# Reshaping a minibinder against a YtkA-like protein

A loop tryptophan, with its broad double ring, marks this site on a YtkA-like domain-containing protein from Micromonosporaceae. Every structure here is a computed model, and every binding outcome is predicted rather than measured.

Target sequence: MHRVRPYYWGAIYLMDTACQETFDIGFDGDGPVHATASHAAIMVTHAGTVDEDEADVTLLVRVAPARVAGMPHEVAFDVPSGLLHVGDADGSDDIPLDPPGRWLLQIAVDNPREARHVEIVASPLRPAAPTM

Starting minibinder, 91 residues: SNYEIKVQSLDPKKPLPEDLERQVEERVREMLEAGDFDNPVVKEVKDDEGTPIIIKLKVLKQLPNQALIFGQIDDKDGHLIYGLQITVIIN

Co-folded model of the target and the binder:
Amino acid sequence: MHRVRPYYWGAIYLMDTACQETFDIGFDGDGPVHATASHAAIMVTHAGTVDEDEADVTLLVRVAPARVAGMPHEVAFDVPSGLLHVGDADGSDDIPLDPPGRWLLQIAVDNPREARHVEIVASPLRPAAPTM
Amino acid sequence: SNYEIKVQSLDPKKPLPEDLERQVEERVREMLEAGDFDNPVVKEVKDDEGTPIIIKLKVLKQLPNQALIFGQIDDKDGHLIYGLQITVIIN
Repeated sequence: MHRVRPYYWGAIYLMDTACQETFDIGFDGDGPVHATASHAAIMVTHAGTVDEDEADVTLLVRVAPARVAGMPHEVAFDVPSGLLHVGDADGSDDIPLDPPGRWLLQIAVDNPREARHVEIVASPLRPAAPTM
Repeated sequence: SNYEIKVQSLDPKKPLPEDLERQVEERVREMLEAGDFDNPVVKEVKDDEGTPIIIKLKVLKQLPNQALIFGQIDDKDGHLIYGLQITVIIN
């Protein structure tokens, strides 16, 4: 998935599309990524703080078979529906993650507080437990 | 309805003052009671010193027992002062 647009609320949110978990992310850390196992927020340039020609954020999301090297931020993440919701209040995409279950999200940004380029690589942490 | 509202500043170096938190909570309660979650809320209010500010709210996600809301506070000229995450628990 490749998307280029402004984000008028200053963050990109990640969650399973059918997530029912209580949202409990704290924003008191230094990182570009604030996460629990159920929700993540990636801090991006707030479109209201820059000129329109500087407001676009490039978002790349890809699926890999396994963990890749060189990605600075890692989140173990629950995707029980097999659909990862990625976006903000103005628009989102659903990324199929097969099989449903636990995934590793590897995240890289160009600027920790005001990213304009965001890369996400999703890989399975382990296959779903076999039915016995 | 009984709402538990948590308002967080997106910048830990810029905590939200208590009077502005109350103003945001009140606008959130008004939005929830109106039941219009598809449109942003934009309201001009005054802080404790009488300075005009603009509160903007937009629902990110609604569930039967909670809502996730983006918020922000701008000055009168539309410059961002605070970016906010608002979580509502509906009891």

The binder's strands initially meet target Trp9, Tyr13, Phe23 and Phe27. Each variant is made from the current lead, the best design so far, and its mutations carry forward only if it takes over.

## Variant 1

I'm tempted to drop L63H+L68F. Would I miss a better binder?

No, predicted binding declines sharply. Binder His63 trades packing on target Gln20 for a hydrogen bond to the Cys19 backbone, and binder Phe68 reaches target His39. Binder Lys61 and Gln66 each lose a bond to the target backbone, suggesting that the new rings displace their neighbors.

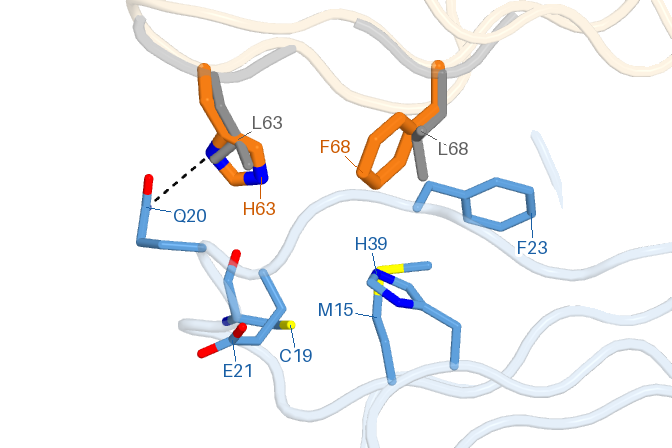
L68F and L63H near target Cys19, Gln20, Phe23 and His39, with old side chains gray, new ones orange and target residues blue. In every panel, a dashed line is a polar contact in that particular model; the text follows the consensus of the predictions, so the two can differ.

## Variant 2

Which direction does binding move with P64V+L80R?

Steeply downward, in the prediction. Binder Arg80 hydrogen-bonds to target His46 but gives up leucine's packing on target Thr49, while binder Val64 only grazes target Gln20. Some packing on target Phe27 and Met43 also disappears, perhaps outweighing the new bond.

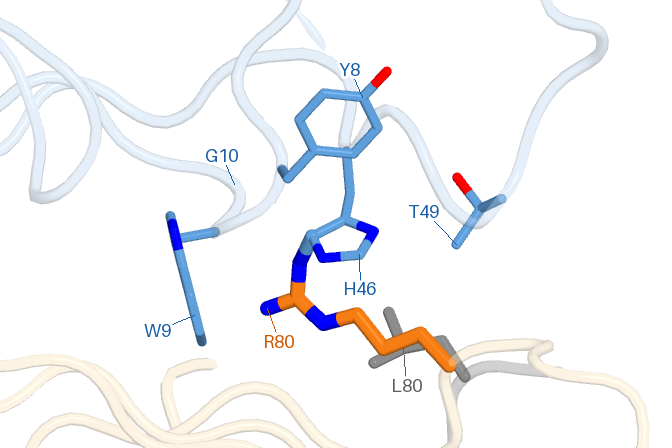
L80R beside target Trp9, His46 and Thr49.

## Variant 3

Would you tell me where E25K+L60F+G83P stands against the current lead?

Ahead in predicted binding, so all three mutations carry forward. Binder Phe60 keeps leucine's contacts with target Tyr13, Asp88 and Ala89 and adds His85 and Gly87. Binder Lys25 makes no lasting contact, and Pro83 merely brushes target His46. The ring's wider coverage is a plausible cause, though it is not tested alone.

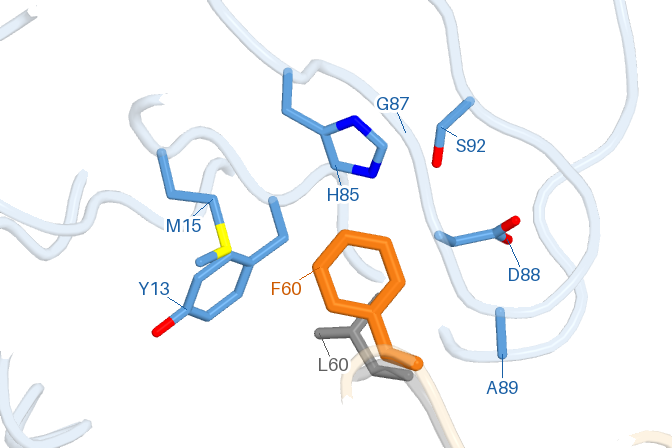
L60F among target Tyr13, His85, Gly87, Asp88 and Ala89.

## Variant 4

Would leaving out S9R+L10V+Q66F cost me a better binder?

No, it is predicted to bind far worse, and it cannot be placed reliably on the target. In the current lead, binder Gln66 hydrogen-bonds to the backbone of target Gln20, Glu21 and Phe23, which a phenylalanine side chain cannot do. Shortening binder Leu10 might also loosen packing on target Phe27 and Met43.

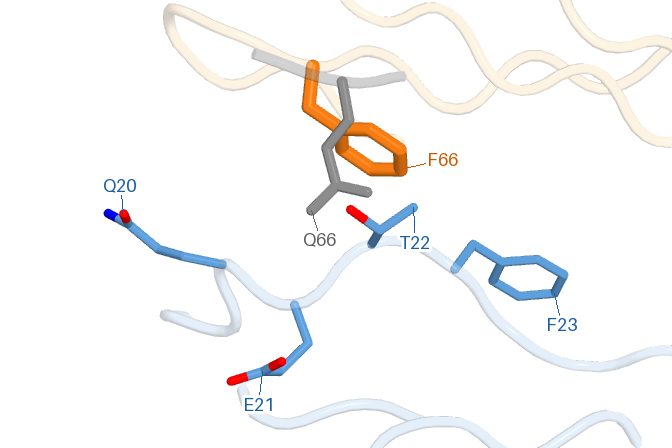
Q66F with target Gln20, Glu21, Thr22 and Phe23.

## Variant 5

Which way does Q66Y+P83N+Q85I send binding?

Downward, according to the model. Binder Tyr66 replaces glutamine's bonds to the target backbone with glancing contacts. Binder Asn83 gains a bond to the backbone of target Trp9, and binder Ile85 adds packing on target Phe23, but these apparently fail to compensate.

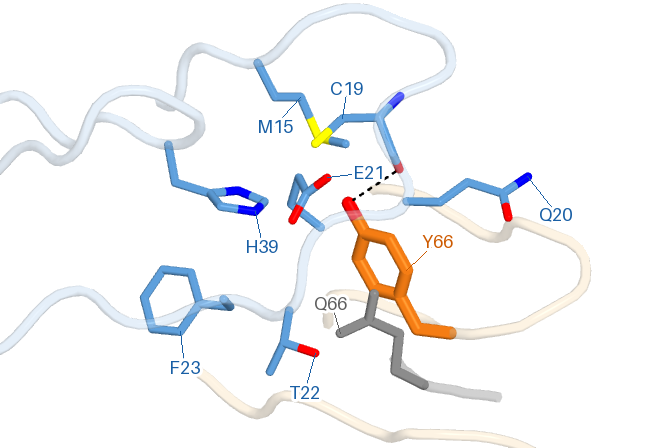
Q66Y near target Cys19, Glu21, Phe23 and His39.

## Variant 6

Where does Q8N+V59P+F60L stand relative to the current lead?

Far behind in predicted binding. The shorter binder Asn8 loses glutamine's bonds to the backbone of target Ile25 and Phe27, and binder Leu60 gives up target His85 and Gly87. Proline, lacking a backbone NH, may also disturb the binder strand at position 59.

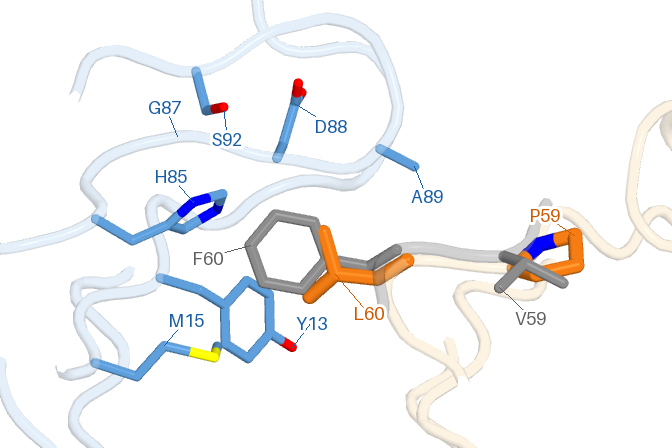
F60L and V59P near target Tyr13, His85, Gly87 and Ala89.

## Variant 7

If I skip S9L+I89S, am I passing up an improvement?

No, computed binding declines. Binder Leu9 skims target Phe27 just as serine does, while binder Ser89 loses isoleucine's faint contact with target Thr22. Binder Gln8 also loses its bond to the target Phe27 backbone, but these small changes do not clearly explain the result.

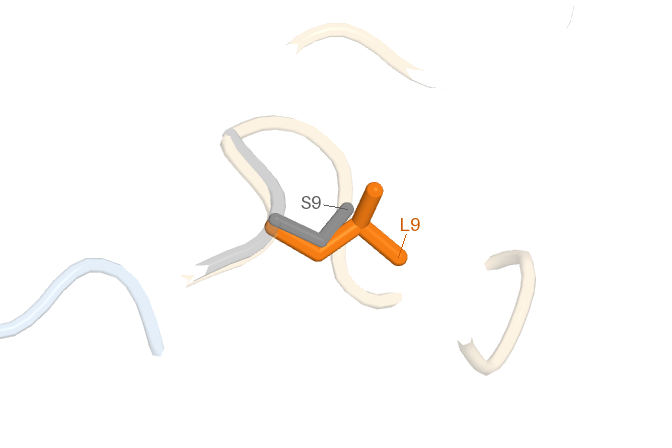
S9L, with no target residue near enough to draw.

## Variant 8

How does binding shift with Q66Y+L80T+T87M?

Far downward, by prediction, with no dependable bound arrangement. The mutations remove the binder's Gln66 amide, which bonds to the target backbone, and its Leu80, which rests on target His46 and Thr49. Either loss could matter, as could the larger binder Met87 beside target Phe23.

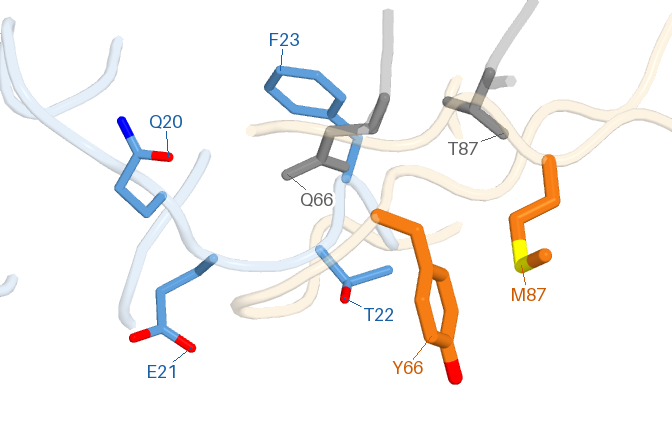
Q66Y and T87M laid onto the current lead's pose, beside target Gln20 through Phe23.

## Variant 9

Could you place Q8M+S9F+F60K against the current lead?

It falls far behind in predicted binding, and its position on the target is uncertain. Methionine cannot reproduce binder Gln8's bonds to the target backbone. Binder Lys60 puts a flexible, charged chain where a ring covers target Tyr13, probably a poor exchange despite target Asp88 nearby.

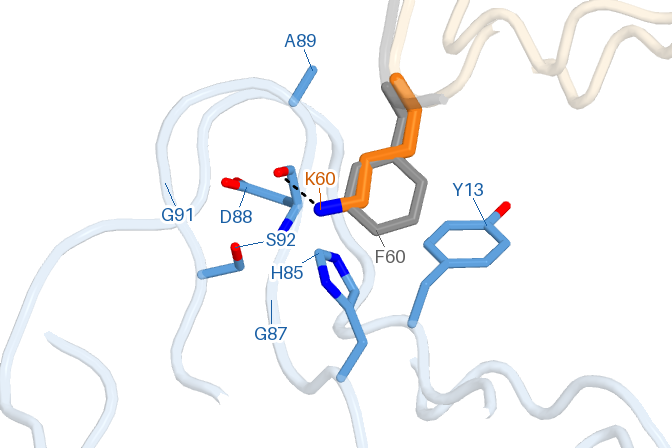
F60K with target Tyr13, His85, Asp88 and Ala89.

## Variant 10

Suppose I drop K56N+F60Y+Q72S. Do I lose a better binder?

No, it is expected to bind about the same, so the current lead stays. Binder Tyr60 hydrogen-bonds to target His85 and reaches Met15, but leaves Gly87. Binder Asn56 still meets target Trp9, whereas binder Ser72 hardly does and loses the bond to target His46. Gains and losses may cancel.

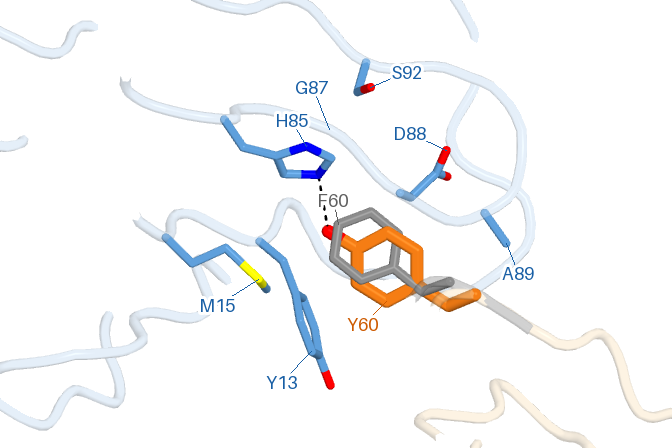
F60Y among target Tyr13, Met15, His85 and Gly87.

## Variant 11

Which direction does V59A+F60Y+F70Y take binding?

Sharply downward in the model. Binder Tyr60 again bonds to target His85, and binder Tyr70 keeps phenylalanine's partners. Elsewhere, binder Lys56 leaves target Trp9, and binder Lys61 and Leu63 leave target Phe23. Burying another hydroxyl may be costly, although the contacts do not single out a cause.

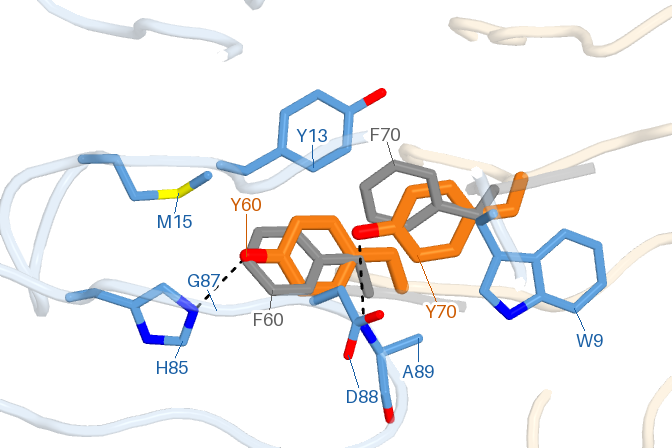
F60Y and F70Y near target Trp9, Tyr13 and His85.

## Variant 12

How does Q72I+L80F+T87S compare with the current lead?

It trails in predicted binding. Binder Ile72 lies against target Tyr8, Trp9 and His46 but cannot make glutamine's hydrogen bond to that histidine. Binder Phe80 and Ser87 keep their predecessors' partners. Extra nonpolar surface may be a poor substitute for the polar contact.

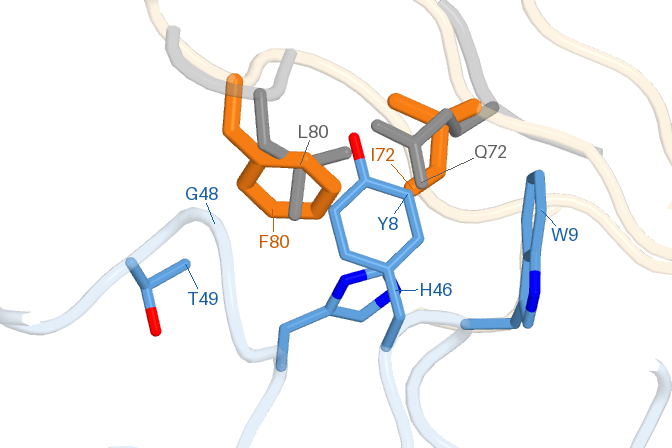
Q72I and L80F beside target Tyr8, Trp9, His46 and Thr49.

## Variant 13

I'm inclined to cut L10Q+F70Y+G71F. Would a better binder go with it?

No, expected binding drops greatly. Binder Gln10 adds a hydrogen bond to target Tyr13 and binder Tyr70 keeps its packing, but Phe71 finds no steady partner. Binder Phe60 loses target His85 and Gly87, so the bulk replacing glycine may be shifting the sheet.

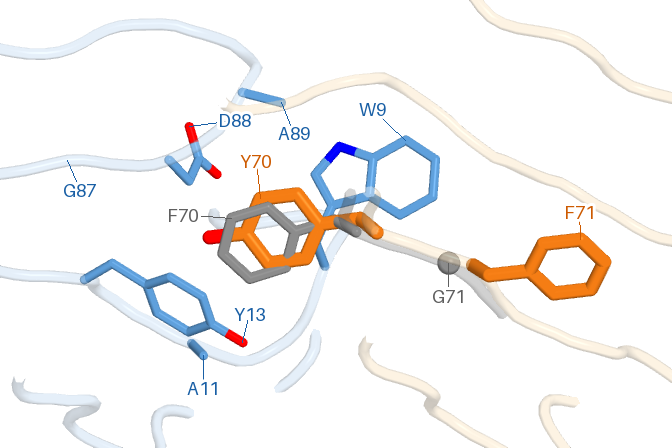
F70Y and G71F near target Trp9, Tyr13 and Asp88.

## Variant 14

Which way does binding go with L57V+Q62D+Q72D?

Upward, by prediction, making this the current lead. Binder Asp72 retains glutamine's packing on target Trp9 and bond to His46, and a carboxylate may suit that histidine better. Binder Val57 and Asp62 contribute little or no direct contact, while Lys61 gains packing and a hydrogen bond with target Thr17. No single mutation can claim the gain.

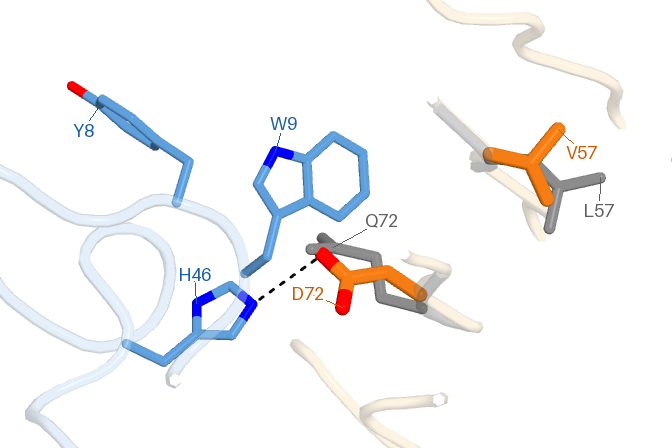
Q72D and L57V beside target Tyr8, Trp9 and His46.

## Variant 15

Would you tell me where F60Q+L68F+L80P lands?

Far behind the current lead in computed binding. Binder Gln60 keeps target Asp88 and Ala89 but loses Tyr13, His85 and Gly87. Binder Phe68 adds target His39 and binder Pro80 adds target Gly48, seemingly too little to replace the ring at position 60.

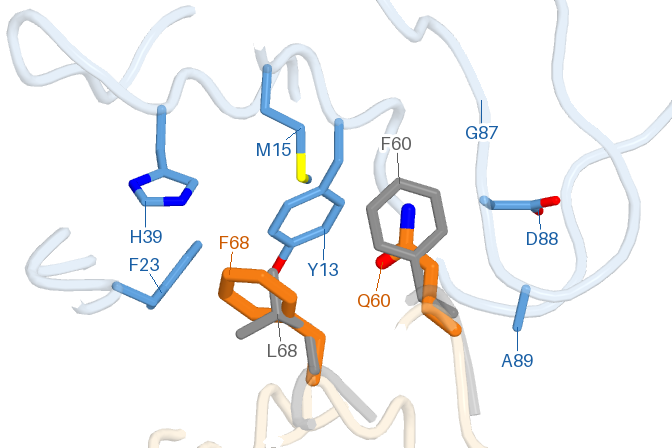
F60Q and L68F among target Tyr13, Phe23, His39 and Asp88.

## Variant 16

I'm tempted to set L10M+Q85A aside. Would I miss a better binder?

Yes, it is predicted to bind better and becomes the current lead. Where leucine meets only target Phe27, binder Met10 also reaches target Ala11 and Met43, and its backbone bonds to target Arg113. Binder Ala85 keeps target Phe27 but gives up Tyr13 and Phe23. The small alanine may make room for the flexible methionine, though neither is tested alone.

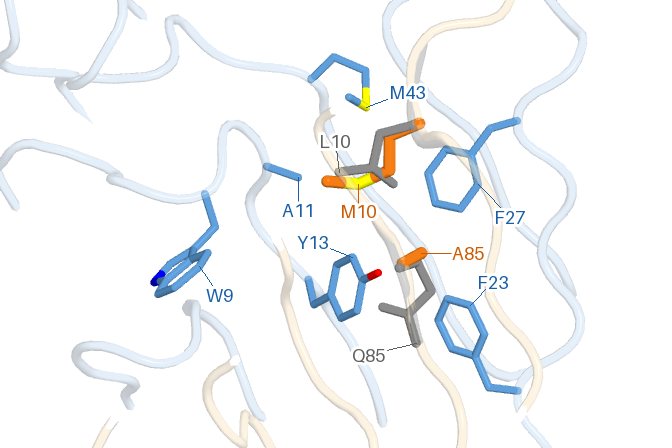
L10M and Q85A among target Ala11, Tyr13, Phe27 and Met43.

## Variant 17

In which direction does K58M+F60S+K61R move binding?

Steeply downward, as modelled. Binder Met58 keeps lysine's packing but loses its salt bridge to target Asp90. Binder Ser60 and Arg61 hold no lasting contacts, forfeiting the ring's packing and the bonds to target Thr17. This strand appears to lose much of its grip.

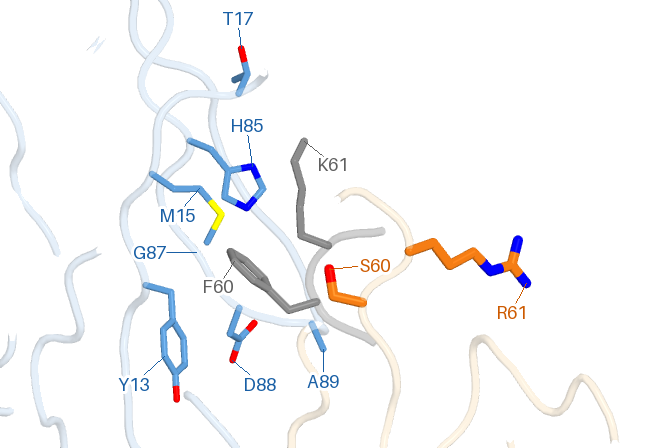
F60S and K61R near target Tyr13, Met15, Thr17 and His85.

## Variant 18

Where does K56F+F60Y sit relative to the current lead?

Behind it in predicted binding. Binder Phe56 rests on target Trp9 as lysine does, and binder Tyr60 adds target Met15 and a bond to His85. However, neighboring binder Lys61 loses its packing and hydrogen bonds with target Thr17, which may cost more than the hydroxyl earns.

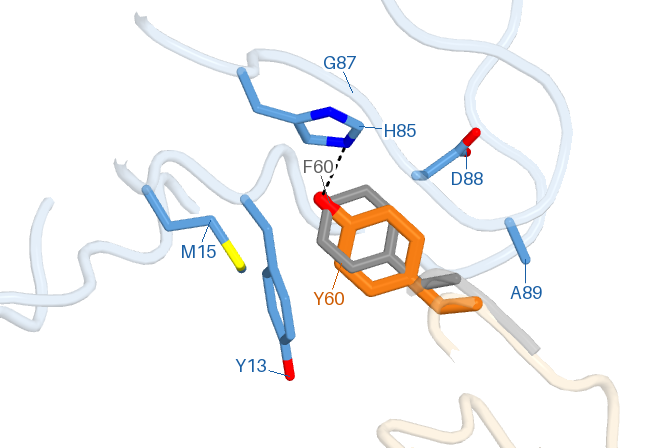
F60Y beside target Tyr13, Met15 and His85.

## Variant 19

Would dropping V57M+T87W mean overlooking a better binder?

No, predicted binding declines. Binder Trp87 packs against target Phe23, which threonine only brushes, and binder Met57 stays marginal to target Trp9. Binder Gln66 loses packing on target Thr22, possibly through crowding, but the contacts offer no firm explanation.

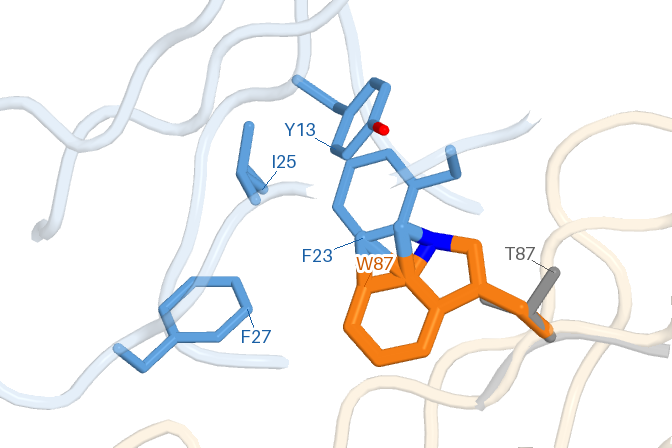
T87W near target Tyr13, Phe23, Ile25 and Phe27.

## What does this target want from a binder?

The best design overall is variant 16, carrying L10M+E25K+L57V+L60F+Q62D+Q72D+G83P+Q85A. It is predicted to bind far better than the start, with a confidently modelled interface.

Final sequence: SNYEIKVQSMDPKKPLPEDLERQVKERVREMLEAGDFDNPVVKEVKDDEGTPIIIKVKVFKDLPNQALIFGDIDDKDGHLIYPLAITVIIN

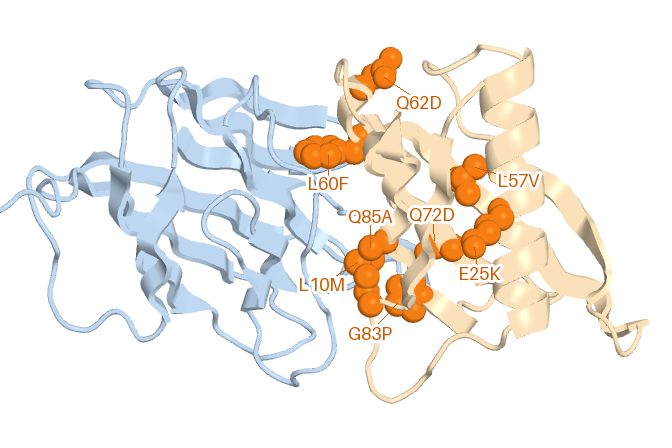
The final complex, with the target pale blue, the binder pale orange and side chains that differ from the start as orange spheres.

The predictions favor phenylalanine at binder positions 60 and 70, covering target Tyr13, Asp88 and Ala89. They also favor flexible binder Met10 paired with small Ala85 around target Phe27. Binder Leu68 supplies moderate nonpolar bulk against target Met15 and Phe23, as binder Leu80 does against target His46 and Thr49.

Around this packing, the favored contacts are polar. Binder Gln8 and Gln66 offer amides to the target's loop backbone, binder Asp72 bonds to target His46, and binder Lys58 and Lys61 engage target Asp90 and Thr17, respectively. Target Trp9 is met by binder Lys56, Lys58, Phe70 and Asp72.

Since the mutations always come in groups, the cautions are inferences. On the binder, the predictions discourage nonaromatic residues at 60, where even tyrosine brings no net gain in the combinations tried. They also discourage tyrosine at 70, rings at 66, 68 or 87, and replacing Gln8 or Leu80. They generally favor added packing that leaves the surrounding hydrogen-bond network largely in place.